# Nanobody edits against a Fis family transcriptional regulator

The target was a Fis family transcriptional regulator.

Target sequence: MARTIPFARTNQAARARRSKTMPLPMPRAEVDRVCLQVHVALDAMRRGMGNVNAAQTLCQVMILTGLLAEAGYGDATFEQMRVAESVVSAAFDRGRDSNLWGLDDDGFRQIAAIVATYDYQMQLAPLAAIAEASDRLERFRAGESFDQLLRKRA

Starting nanobody, numbered sequentially rather than by an antibody scheme: QVQLQESGGGLVQPGGSLRLSCAASGFDLEDYRVYWVRQAPEKGLEWVSTINSDTDKTYYKDSVKGRFTVSRDNAKNTLYLQMNSLKPEDAAQYYCAKDDFLVAFRMYFGSPFDYRGQGTQVTVSS

The two are predicted to dock like this:
């Protein structure tokens, strides 16, 4: 049910890994598709008309933005991400408790800044870097590197 | 209504075995990646194992590999964690969690996590 993956497809990840010498950005059509999905989710949360999928999309984007920033793409810092983190966590808790999925104006501004960084990353980062971040996210979701990632930030 | 109910915990001696169960209602476990996670007193939430939805591929935290086995019974809509060769460090409240990015998100940021559900307690004492 909540299984939206708003960016790279499996075929793109496989091609990027095989083409390690191609520093090209993601194709414009794919950038438009993944960014639109994220902005739709954010707008729904802004308007108080979100759902669990919209909130999960924001969680996914924040992790990916952090991974890409660590790889040198975009200017988001982990401290900036931590400021926004409690906003998304609280929105998730409210949504689970009340089935009302939204952000207030201050929460929206915090998340919108991260989404703007994500937009920049999707447009300008090499496809190989996006594919690697996507692979790291999937390994992270499987639990493969939880302790390593947290230790690195300590 | 979507629910996960854990059971099967208890007191066991070091080296002993337990089998935990996670019964799901309101959704089909086979359609989702599902985690076993645990929390010991005064410690953060710790990932233990994962079972994927479409391939039944399983993953384990290094410290439990070879001792723990996750499995799913689709007819009973129930997830299991077979725990063998239990050690004192395995003592914790155990939870199962449907993949909804919230678990991964909280782990990524190191946020305190008040898990929704009662879980099941595993106690290991000599």

All structures and binding outcomes here were predicted by computer rather than measured.

## Mutant 1: A104L

The binder was altered by A104L in CDR3, and its predicted grip on the target tightened. Ala104 had touched only target Phe140, whereas leucine also reached Arg141 and Phe146. The extra nonpolar packing probably outweighed losses elsewhere, including a salt bridge from binder Arg106 to target Asp93. This mutant became the running best.

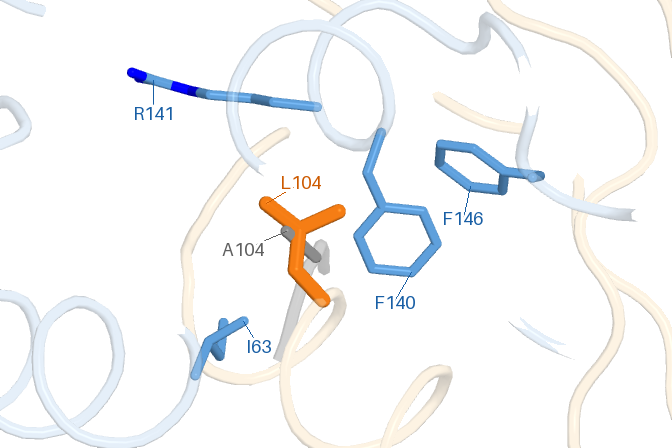
A104L, with the old side chain gray, the new one orange, and target Ile63, Phe140, Arg141 and Phe146 blue. Dashes in these pictures mark polar contacts in a single prediction; the description keeps to bonds found in a majority of the models.

## Mutant 2: D100Y

D100Y in CDR3 was evaluated for its effect on binding, and the prediction was strongly unfavorable. Asp100 had formed a salt bridge with target Arg96, which a bulky, neutral tyrosine could not reproduce. That loss was a plausible cause, although the mutant could not be placed reliably on the target. The running best kept Asp100.

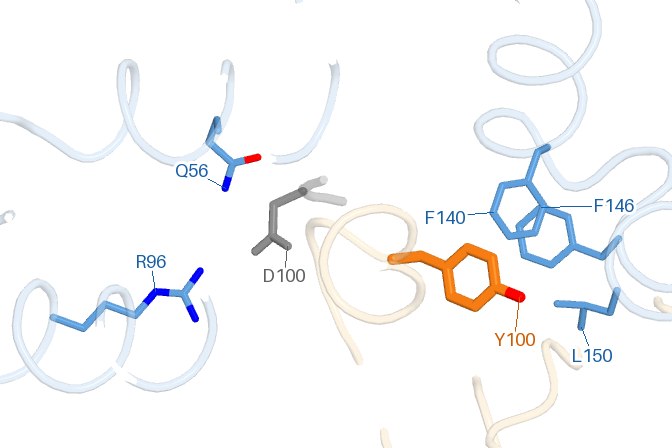
D100Y laid onto the earlier design's pose, with target Gln56 and Arg96.

## Mutant 3: F109R

When the binder carried F109R in CDR3, its predicted affinity fell. Phe109 had rested against target Ile63, Phe78 and Met81. Arginine kept only Met81 of these, adding contact with target Arg82 and a salt bridge to Glu85 while approaching the like-charged Arg153. The ion pair apparently did not repay the lost hydrophobic packing, and the edit was dropped.

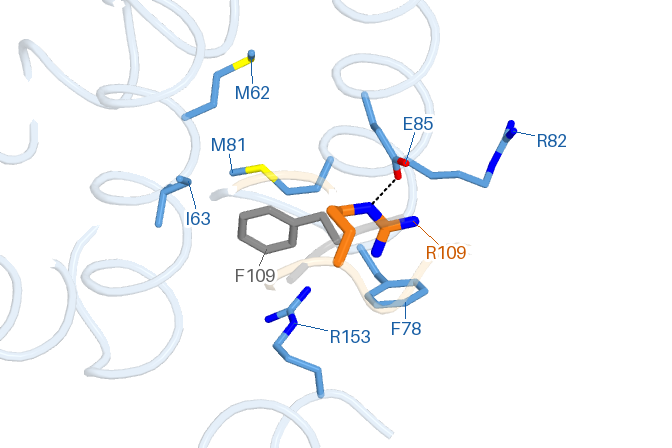
F109R among target Ile63, Phe78, Met81, Arg82, Glu85 and Arg153.

## Mutant 4: F101T

Calculations indicated that F101T in CDR3 disfavored complex formation. Phe101 had spanned target Gln56, Cys59, Gln60 and Arg141. Threonine contacted only Gln56, hydrogen bonding to its backbone, and was probably too short to cover the surface that the ring had. The running best stood.

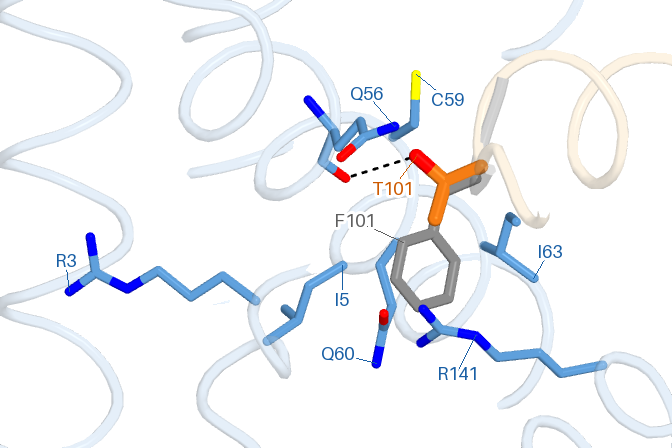
F101T beside target Gln56, Cys59, Gln60 and Arg141.

## Mutant 5: M107G

The edit M107G altered CDR3, and the modelled grip loosened sharply. Met107 had lain against target Phe146 and made a backbone hydrogen bond to target Arg153, while glycine held no lasting contact. Removing the side chain likely cost both packing and loop rigidity. New contacts from binder Phe113 and Arg116 did not compensate, so Met107 stayed.

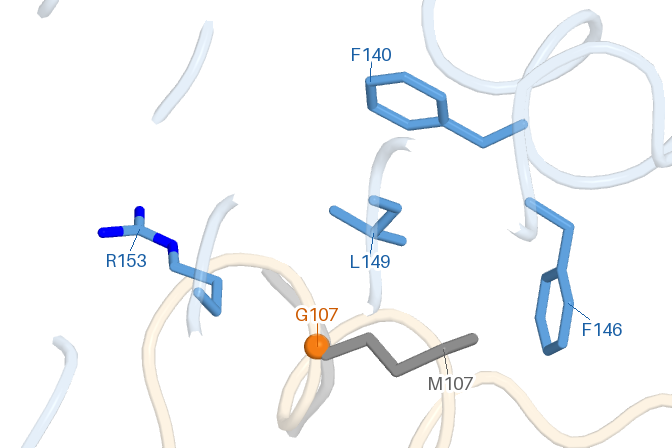
M107G with target Phe140, Phe146, Leu149 and Arg153.

## Mutant 6: F113D

F113D in CDR3 was assessed, and the computed effect on binding was favorable. Phe113 had made no consistent contact with the target, and aspartate only grazed target Ser86, so the contacts did not explain the gain. The running best now carried A104L and F113D.

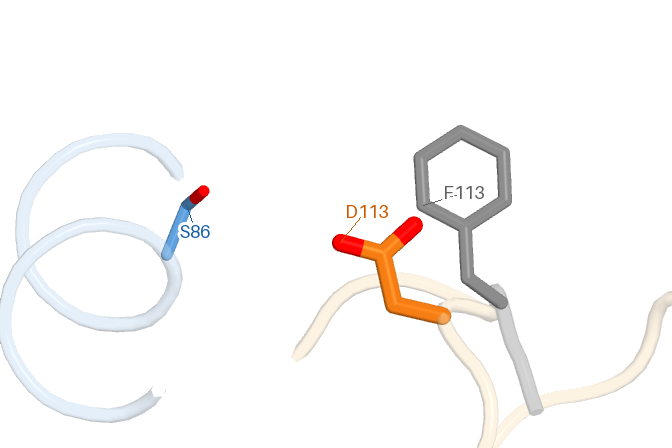
F113D near target Ser86, with the old binder laid onto the new pose.

## Mutant 7: Y108L

With Y108L in CDR3, the binder's expected affinity dropped. Tyr108 had nestled against target Leu67, Phe140 and Leu149, and leucine kept the last two while trading Leu67 for Ile63. Elsewhere, binder Arg33 lost touch with target Ala142, as did binder Tyr59 with target Glu144. This suggested that position 108 needed a large ring as well as hydrophobicity. The edit was not kept.

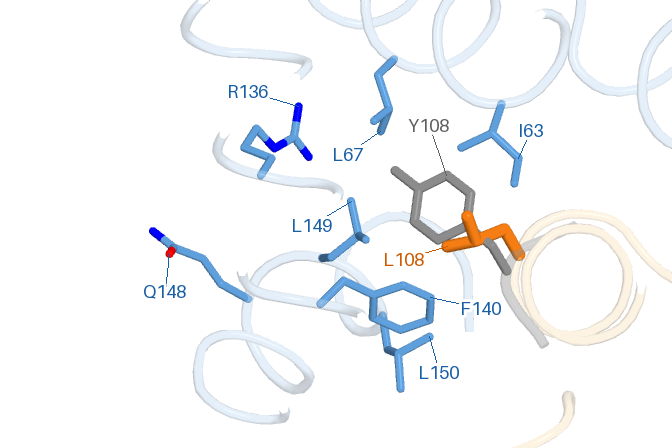
Y108L among target Ile63, Leu67, Phe140 and Leu149.

## Mutant 8: Y108F and G110W

Calculations showed that Y108F and G110W, both in CDR3, together disfavored the complex. Phe108 retained the tyrosine's contacts with target Leu67 and Phe140, lost Leu149, and gained Ile63 and Leu150. Gly110 had had no stable partner, and the much larger tryptophan merely brushed target Phe78 and Arg82. Binder Arg33 and Tyr59 lost the same contacts as in mutant 7. Either the missing hydroxyl or the added bulk could have been responsible, and neither edit went forward.

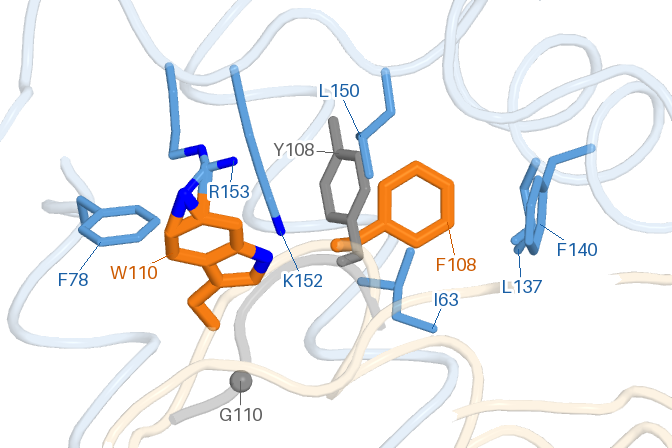
Y108F and G110W with target Ile63, Phe78, Phe140 and Leu150.

## Mutant 9: Y59V and F101E

The binder received Y59V in CDR2 and F101E in CDR3, and its predicted hold became much weaker. Tyr59 had leaned on target Glu144, whereas valine scarcely reached target Ala142. Glu101 gained a salt bridge to target Arg141 but gave up the phenylalanine's packing against that residue and Leu137, along with its backbone hydrogen bond to Gln56. Losing two aromatic rings probably outweighed the new ion pair, though the blame could not be divided. Both edits were discarded.

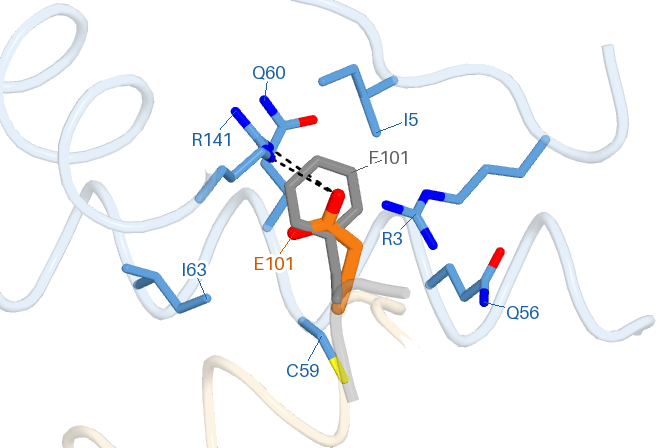
F101E beside target Gln56, Cys59, Gln60 and Arg141.

## Mutant 10: R33I and Y108W

R33I in CDR1 and Y108W in CDR3 were evaluated together, and the binding prediction was favorable. Arg33 had touched target Arg141 and Ala142, putting two positive charges close together, and isoleucine kept the Arg141 contact without the charge. Trp108 held on to target Leu149 and exchanged Leu67 and Phe140 for Leu150. Reduced repulsion, the larger ring, or both may have helped, but neither edit was tested alone. Both joined the running best.

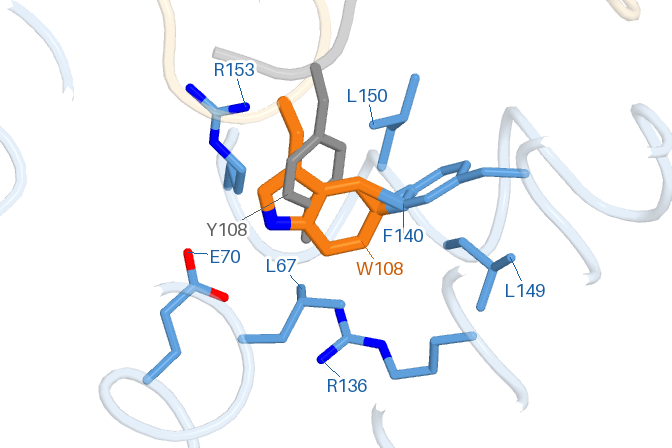
Y108W among target Leu67, Phe140, Leu149 and Leu150.

## Mutant 11: F109N

Once the binder carried F109N in CDR3, its computed affinity fell steeply. In the running best, Phe109 sat against target Phe78 and Met81, but the mutant gave no dependable binding geometry. As with arginine earlier, a polar side chain seemed a poor match for this greasy patch. Phe109 was retained.

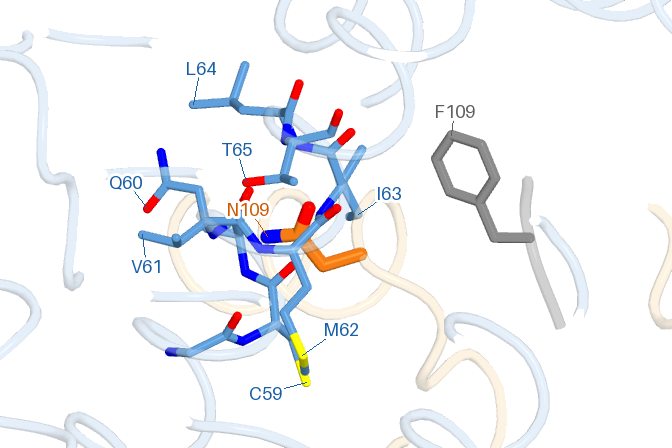
F109N laid onto the earlier design's pose, with target residues Leu58 through Thr65.

## Mutant 12: D100M

By calculation, D100M in CDR3 strongly disfavored complex formation. Asp100 had provided a hydrogen bond to target Gln56 and the salt bridge to Arg96, while the mutant's placement was too uncertain to assign contacts. A flexible neutral residue had now fared badly here, as had an aromatic one, which pointed to a need for the carboxylate. The running best was unchanged.

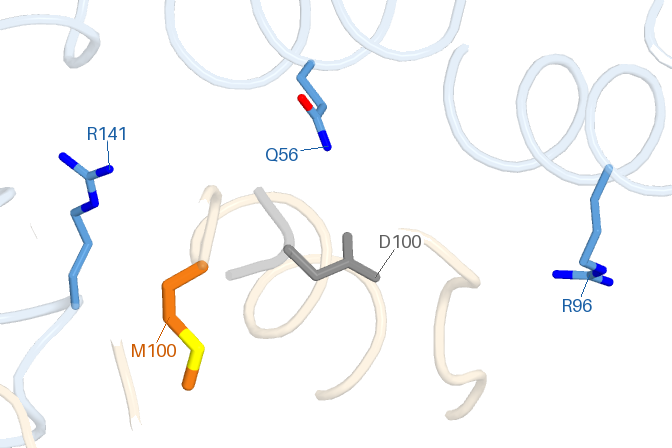
D100M with target Gln56, Arg96 and Arg141.

## Mutant 13: Y35Q

CDR1 was altered by Y35Q, and the binder's modelled grip slackened greatly. Tyr35 had both pressed against target Arg141 and hydrogen bonded to its backbone. Glutamine preserved only the hydrogen bond, and binder Leu102 also lost contact with target Ser89. The ring's packing therefore appeared to matter in its own right, and Tyr35 stayed.

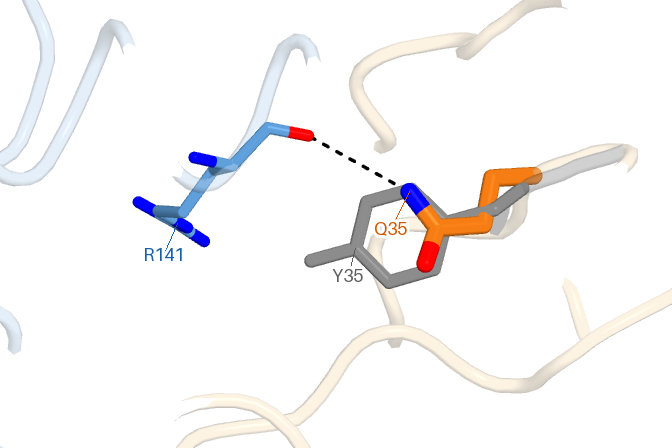
Y35Q beside target Arg141, with the old binder laid onto the new pose.

## Mutant 14: L104D

L104D in CDR3 was examined, and its predicted effect on binding was highly unfavorable. Leu104 had been tucked against target Arg141 and Phe146, and no trustworthy arrangement emerged with aspartate. Despite the nearby positive charge, this site seemed to prefer nonpolar bulk, in line with leucine's advantage over alanine. The edit was rejected.

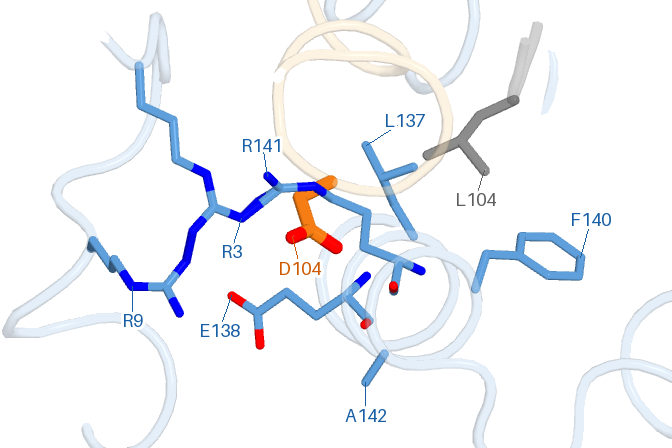
L104D laid onto the earlier design's pose, with target Leu137, Glu138, Phe140 and Arg141.

## Mutant 15: L102P

With L102P in CDR3, the binder's expected affinity plunged. Leu102 had contacted target Cys59, Val88, Ser89 and Phe92, whereas the mutant could not be positioned with any certainty. Proline's shorter reach and constrained backbone may have removed that packing and distorted the loop. The running best kept Leu102.

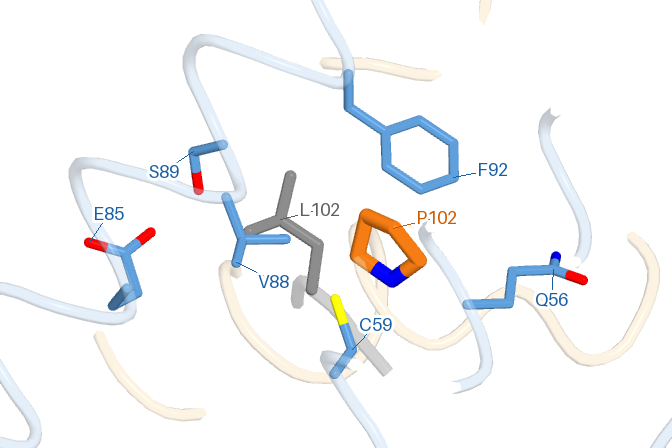
L102P among target Cys59, Val88, Ser89 and Phe92.

## The overall best and what the target wanted

Mutant 10 was the overall best, carrying R33I, A104L, Y108W and F113D. It was predicted to bind far better than the starting nanobody, and its interface was modelled with confidence.

Final sequence: QVQLQESGGGLVQPGGSLRLSCAASGFDLEDYIVYWVRQAPEKGLEWVSTINSDTDKTYYKDSVKGRFTVSRDNAKNTLYLQMNSLKPEDAAQYYCAKDDFLVLFRMWFGSPDDYRGQGTQVTVSS

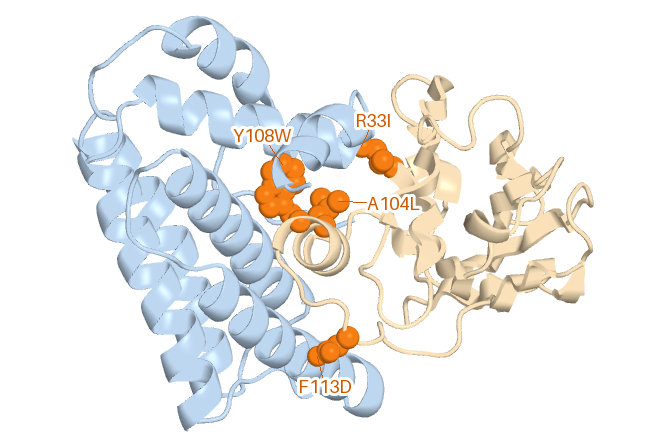
The whole final complex, with the target pale blue, the binder pale orange, and side chains that differ from the start as orange spheres.

The predictions favored a largely hydrophobic CDR3 spread across the target's helices. On the binder, that meant aromatic rings at 101 and 109, leucines at 102 and 104, and methionine at 107. Binder Phe105 also packed extensively, though it was never varied. At 108, tyrosine beat leucine, and tryptophan did well in combination with R33I. Aspartate was preferred to phenylalanine at 113 for no evident structural reason.

Charge was favored in specific places, most clearly at binder Asp100 opposite target Arg96. Target Arg141, already paired with binder Asp99, seemed best surrounded by uncharged packing from binder Ile33, Tyr35, Phe101 and Leu104. The predictions argued against neutralizing binder Asp100, putting glycine or proline in place of the loop's packing residues, and trading aromatic or aliphatic contacts for polar ones, even where a hydrogen bond or salt bridge came in return.